Engineer: Which surface of the target does this antibody Fv cover?

Analyst: A mostly helical patch, with adjoining loops, on glutaredoxin 1 from Rickettsia prowazekii. All structures and binding effects here are computed, not measured.

Engineer: The target sequence is MNKSILHTIIIYTLASCPYCIKAKALLDKKNVIYEEIEVSNLTQEEKEKFIKKSGGKSTVPQIFIDNMHVGGCDDLFNLEKEGRLDKLLEHQPKN

The starting design is VH: QITLKESGPTLVKPTQTLTLTCTFSGFSLDDDVGFNSWIRQPPGKALEWLALILVDGKVYNNPSLKSRLTVTKDTSKNQVVLTMTNMDPVDTATYYCARDDTIPAFAYWGQGTLVTVSS VL: DIQMTQSPSSLSTSVGDRVTITCRASQGIIKHLAWYQQKPGKAPKLLIYEASSLQSGVASRFSGSGSGTDFTFTISSLQPEDVATYFCQQHHSLPLTFGQGTKLEIK

Structure prediction before any mutation:
Amino acid sequence: MNKSILHTIIIYTLASCPYCIKAKALLDKKNVIYEEIEVSNLTQEEKEKFIKKSGGKSTVPQIFIDNMHVGGCDDLFNLEKEGRLDKLLEHQPKN
Amino acid sequence: QITLKESGPTLVKPTQTLTLTCTFSGFSLDDDVGFNSWIRQPPGKALEWLALILVDGKVYNNPSLKSRLTVTKDTSKNQVVLTMTNMDPVDTATYYCARDDTIPAFAYWGQGTLVTVSS
Amino acid sequence: DIQMTQSPSSLSTSVGDRVTITCRASQGIIKHLAWYQQKPGKAPKLLIYEASSLQSGVASRFSGSGSGTDFTFTISSLQPEDVATYFCQQHHSLPLTFGQGTKLEIK
Repeated sequence: MNKSILHTIIIYTLASCPYCIKAKALLDKKNVIYEEIEVSNLTQEEKEKFIKKSGGKSTVPQIFIDNMHVGGCDDLFNLEKEGRLDKLLEHQPKN
Repeated sequence: QITLKESGPTLVKPTQTLTLTCTFSGFSLDDDVGFNSWIRQPPGKALEWLALILVDGKVYNNPSLKSRLTVTKDTSKNQVVLTMTNMDPVDTATYYCARDDTIPAFAYWGQGTLVTVSS
Repeated sequence: DIQMTQSPSSLSTSVGDRVTITCRASQGIIKHLAWYQQKPGKAPKLLIYEASSLQSGVASRFSGSGSGTDFTFTISSLQPEDVATYFCQQHHSLPLTFGQGTKLEIK
């Protein structure tokens, strides 16, 4: 029996990045649970995988909802502005 | 039309605590997700960023000022408040509040208030 | 911390001249660079953000370019009202940091 479907939000960040801070503030306002990965803590191999997952982008933040690459801070906020973010988040664990 | 205005004392003595208030008009802090900041400028010198506060109330202070800064917001009064402890003559500056809706490069500024720290 | 170095520190030129000011970041900031104008006794005015994007209501004679560490601010034809100090600011990482300024005067 398939036990679970993983509903995840992953955000790749740097602590000093104000765009990461802004993106997390929106997710916090939505009361969703997300995993934060600090890119300065990644090994070289892990960083290469991160860049590949992000469509070749090495910038932060990079946001994934259910393994779909949403993009960065502007992309997340565009989804909110268009009224599409809540639908993407509807199955996420809440605080 | 969005406006910001700083208020507080213009003269403080060394070791005293400075409290400055930024009052916002033309939008509400309740649902704000923009960048709200305190920035200062000593006479004839470069601007220095002090602090950033976001809607979740989390504050990011300039580490060069250690734990001297406290920033809070009062959404009922549409205000952000800076408290800076142990003032010294080198802290003499014009203090600004500043804001942008999307990036930490600020489109909206208060007029500034000069704070002189002197015996 | 990212240090911002401007050049020159002051500049005197004639109305109608092209003005160029440079700003260098101590490490890469992509395009996260803003330019401000400040007149005596006034708050800074944002002119350019994201290295080259003109803020709403700002005259088209102002422009910016660059990426990475080296950035340029240009006034295509200097006007009398452009007498001011100009600052760059990186908006890439905390702490936010500013250049020391370039004072622009007219001969």

Analyst: Numbering is sequential along each chain. Binder residues carry VH or VL; all others are the target's. Each variant is built on and compared with the reference, the best design so far.

Engineer: Could VH Phe35Glu boost binding?

Analyst: No, predicted binding falls. The CDR-H1 ring rests against Pro18 and Lys22, whereas glutamate only grazes Lys22, and VL His91 loses its hydrogen bonds to Tyr19. Nonpolar packing seems to matter more here than an opposite charge.

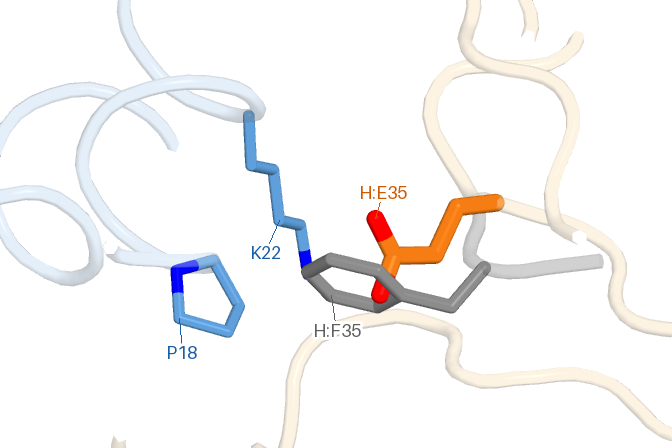
VH Phe35Glu near Pro18 and Lys22, with the old side chain gray, the new orange and target residues blue. Here and below, any dashes link polar atoms that lie close in one sampled model; the discussion ignores those that don't recur across predictions.

Engineer: Is VL Leu94Phe favourable or unfavourable?

Analyst: Unfavourable, by prediction. This CDR-L3 residue keeps Ser16 and Pro18 and adds Ile21, but the binder shifts, separating VH Phe35 from Pro18 and Lys22, and VH Val33 from Phe77. Those losses may outweigh the gain.

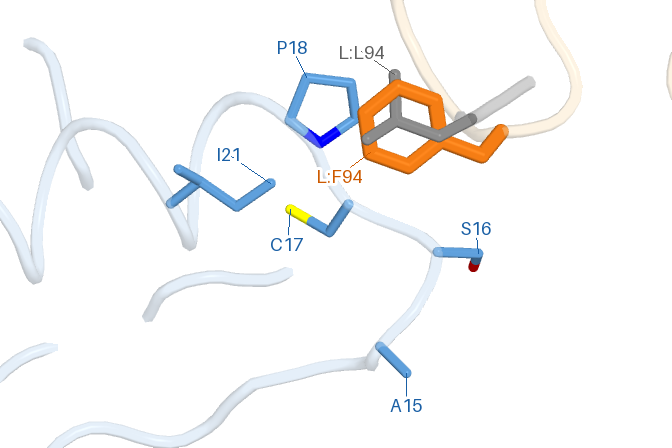
VL Leu94Phe beside Ser16, Pro18 and Ile21.

Engineer: Is VH Pro104Leu tolerated without loss of affinity?

Analyst: No, predicted affinity drops sharply. Proline nestles against Pro18 and Tyr19; with leucine, the binder cannot be placed reliably. The rigid ring may shape CDR-H3 to fit there.

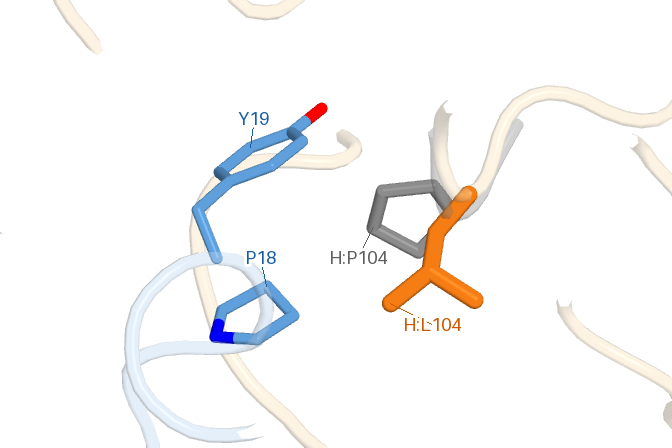
VH Pro104Leu with Pro18 and Tyr19.

Engineer: Is binding diminished in the VH Thr102Trp variant?

Analyst: No; it is predicted to be greatly enhanced, making this the reference. The CDR-H3 residue trades a backbone hydrogen bond to Lys22 for packing against Asp74 and Phe77, while VH Asp100 gains a salt bridge to Lys22. Both the broad indole and the surrounding adjustments could contribute.

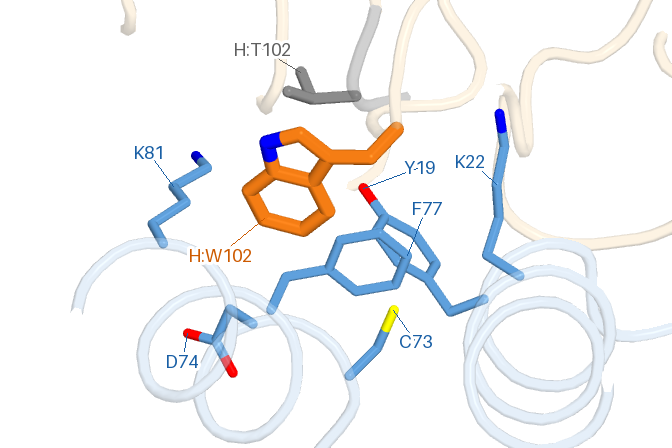
VH Thr102Trp among Lys22, Asp74 and Phe77.

Engineer: Assume VH Asp31Gln + VH Asp56Lys + VL Ile30Asn are introduced. Is binding predicted to drop?

Analyst: No, it's predicted to rise, and all three carry forward. In CDR-H2, VH Lys56 replaces an acid near Asp28, lies against that residue and hydrogen-bonds to Asn31. VH Gln31 touches Lys29 without the former salt bridge, and VL Asn30 loses a faint contact with Thr59. Relieved repulsion is plausible, though no replacement is isolated.

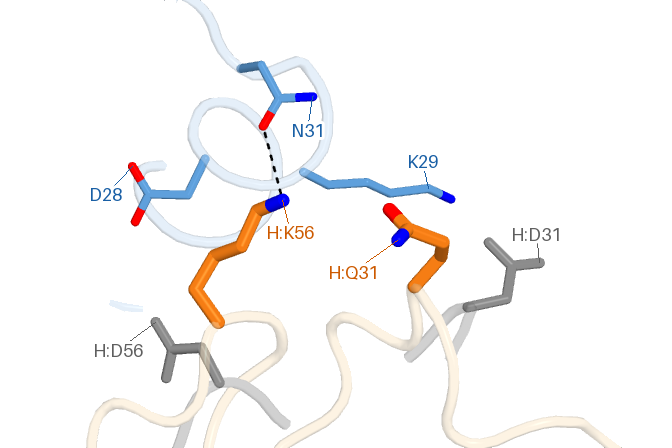
VH Asp56Lys + VH Asp31Gln near Asp28, Lys29 and Asn31.

Engineer: Could VH Phe35Glu + VH Pro104Trp + VL His32Phe strengthen binding?

Analyst: No, expected binding is far weaker, with no dependable placement. The original residues cover Pro18, Tyr19, Ile21 and Lys22. Both VH positions are sensitive individually, but the blame cannot be divided.

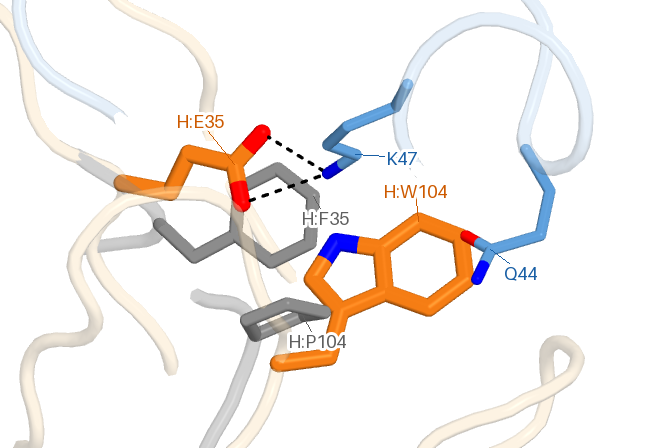
VH Pro104Trp + VH Phe35Glu with Gln44 and Lys47, the old binder overlaid on the new pose.

Engineer: Is VH Lys56Asp + VL His91Leu + VL Leu94Phe favourable or unfavourable?

Analyst: Neither; the prediction looks neutral, so the reference stays. VH Asp56 again faces Asp28, and VL Leu91 cannot keep the hydrogen bond to Tyr19. VL Phe94 adds packing against Ser16, while VH Trp102 reaches Glu80 and Lys81, perhaps compensating.

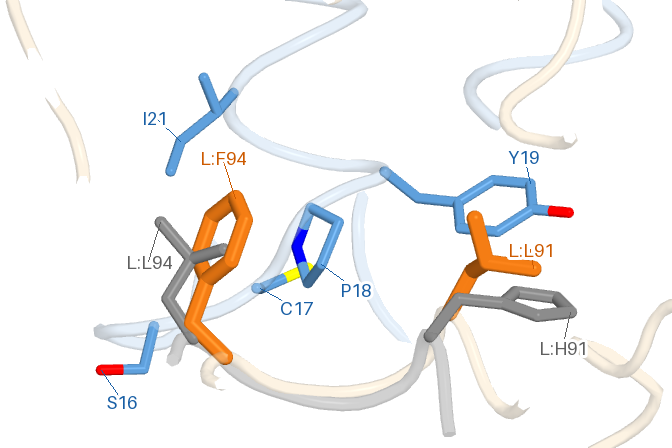
VL Leu94Phe + VL His91Leu around Ser16, Pro18, Tyr19 and Ile21.

Engineer: Is VH Gln31Asp + VH Lys56Asn + VH Trp102Thr tolerated?

Analyst: Yes, with computed affinity about unchanged, and the reference stands. VH Asp31 meets Lys29 through a backbone hydrogen bond, VH Asn56 loses Asn31 and only brushes Asp28, and VH Thr102 keeps Phe77 but not Asp74. Tryptophan appears dispensable in this setting, which the contacts don't explain.

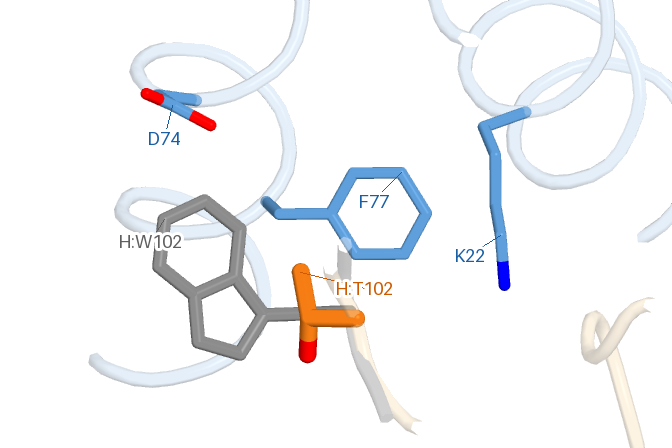
VH Trp102Thr with Lys22, Asp74 and Phe77.

Engineer: Is binding diminished with VH Val33Leu + VH Ile103Trp + VL His92Tyr?

Analyst: Yes, slightly, as modelled. VH Leu33 adds Leu26, VH Trp103 leans on Tyr19 and Asp74 where isoleucine hardly reaches the target, and VL Tyr92 remains peripheral. More contact evidently need not mean a better fit.

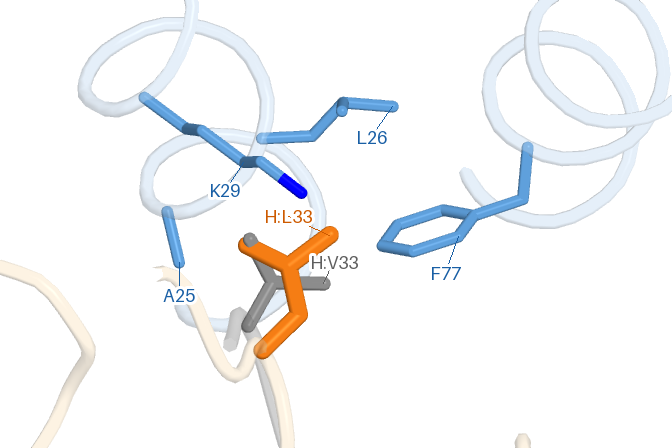
VH Val33Leu among Ala25, Leu26, Lys29 and Phe77.

Engineer: Assume VH Val33Trp + VH Tyr60Gly + VL His91Tyr. Does binding drop?

Analyst: Yes, it's predicted to drop steeply, and no trustworthy arrangement emerges. Tryptophan may crowd valine's place against Ala25, Lys29 and Phe77, glycine removes the ring covering Ile21, and tyrosine may disturb the contact with Tyr19. Any could be responsible.

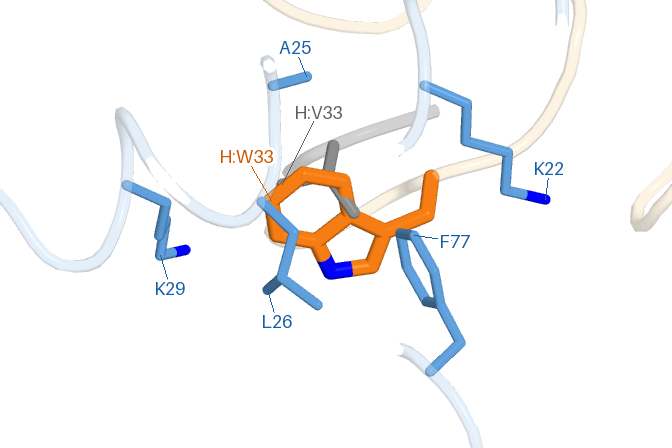
VH Val33Trp near Ala25, Lys29 and Phe77.

Engineer: Could VL His32Lys boost binding?

Analyst: No, predicted binding stays level, and histidine remains. Either CDR-L1 side chain lies against Tyr19, suggesting that lysine's hydrocarbon stem can stand in for the ring.

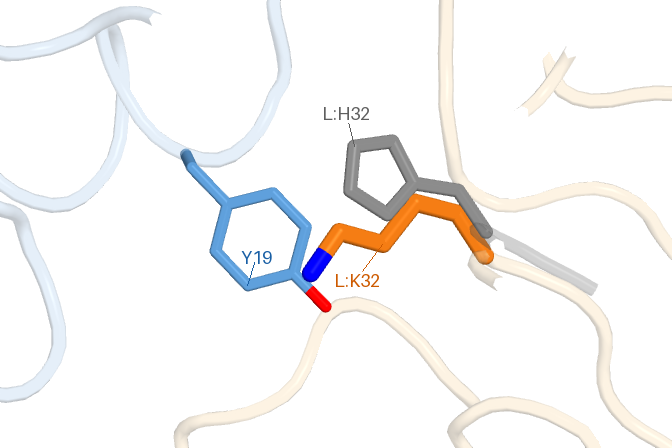
VL His32Lys beside Tyr19.

Engineer: Is VH Asp32Glu + VH Trp102Thr + VL His91Val favourable or unfavourable?

Analyst: Slightly favourable in the prediction, so it becomes the reference. VH Thr102 exchanges packing against Asp74 and Phe77 for the backbone hydrogen bond to Lys22. VL Val91 gives up the hydrogen bond to Tyr19, and VH Glu32, like aspartate, makes no lasting contact. Nearby, VH Gln31 gains a backbone hydrogen bond to Lys29 and VH Val33 reaches Leu26, but the cause remains unclear.

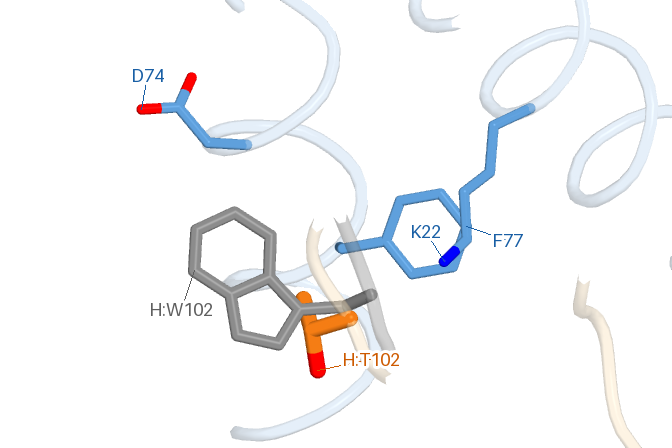
VH Trp102Thr near Lys22, Asp74 and Phe77.

Engineer: Is VH Lys56Asp + VL His32Tyr + VL Leu94Ile tolerated without loss of affinity?

Analyst: No, modelled affinity declines. VH Asp56 loses Lys29 and Asn31 and puts negative charge beside Asp28. VL Ile94 lets go of Ile21, while VL Tyr32 retains Tyr19. Repulsion and thinner packing may combine.

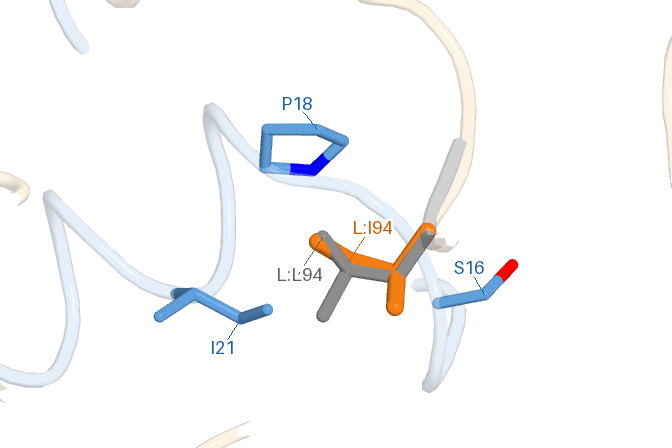
VL Leu94Ile with Ser16, Pro18 and Ile21.

Engineer: Is binding diminished with VH Gln31Asp + VH Thr102Glu + VH Ile103Leu?

Analyst: No, it is predicted to be about the same, leaving the reference in place. VH Glu102 swaps its Lys22 bond for Phe77 packing and a salt bridge to Lys81, and VH Leu103 reaches Asp74. However, VH Asp31 loses the hydrogen bond to Lys29, and VL Glu50 approaches the like-charged Asp74, so the effects may cancel.

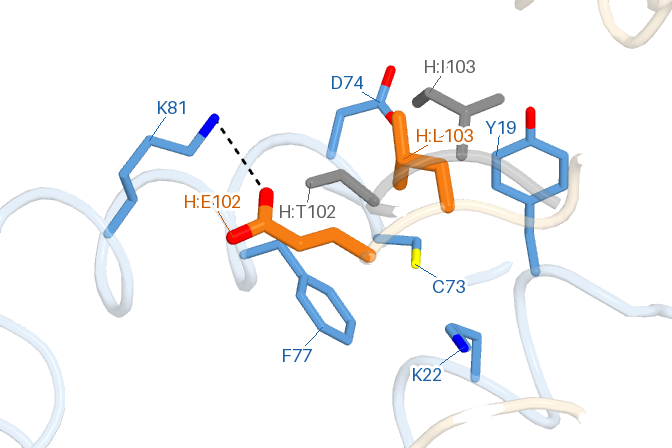
VH Thr102Glu + VH Ile103Leu among Lys22, Asp74, Phe77 and Lys81.

Engineer: Which design is best overall?

Analyst: The one carrying VH Asp31Gln + VH Asp32Glu + VH Asp56Lys + VL Ile30Asn + VL His91Val. It is predicted to bind far better than the start, with a confidently modelled interface.

Its sequence is VH: QITLKESGPTLVKPTQTLTLTCTFSGFSLDQEVGFNSWIRQPPGKALEWLALILVKGKVYNNPSLKSRLTVTKDTSKNQVVLTMTNMDPVDTATYYCARDDTIPAFAYWGQGTLVTVSS VL: DIQMTQSPSSLSTSVGDRVTITCRASQGINKHLAWYQQKPGKAPKLLIYEASSLQSGVASRFSGSGSGTDFTFTISSLQPEDVATYFCQQVHSLPLTFGQGTKLEIK

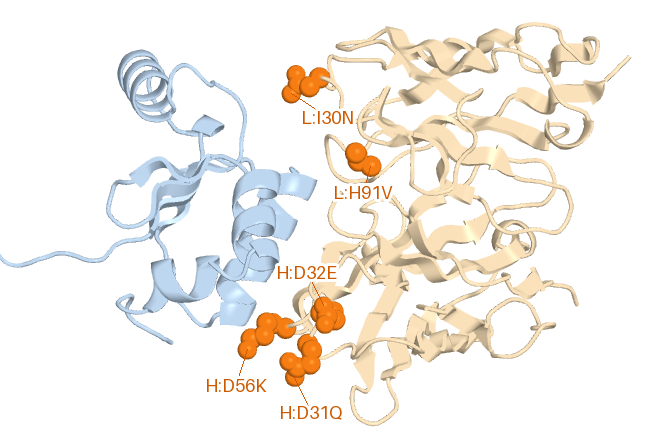
The final complex, target pale blue and binder pale orange, with side chains that differ from the start as orange spheres.

Engineer: What does this target want from a binder?

Analyst: The predictions favour nonpolar cover over Pro18, Tyr19 and Ile21, from aromatic VH Phe35, rigid VH Pro104 and VL Leu94, whose backbone bonds to Ser16. VH Val33, VH Leu54 and VH Tyr60 extend that packing. Lys22 takes a salt bridge from VH Asp100 and backbone hydrogen bonds from VH Asp101 and VH Thr102.

Beside Asp28, they lean toward lysine or neutral asparagine at VH position 56, though only combined replacements support this. VH position 102 accepts threonine, tryptophan or glutamate depending on context, and VL position 32 accepts lysine. They discourage an acid at VH position 35, replacing VH Pro104, and adding bulk merely to gain contacts.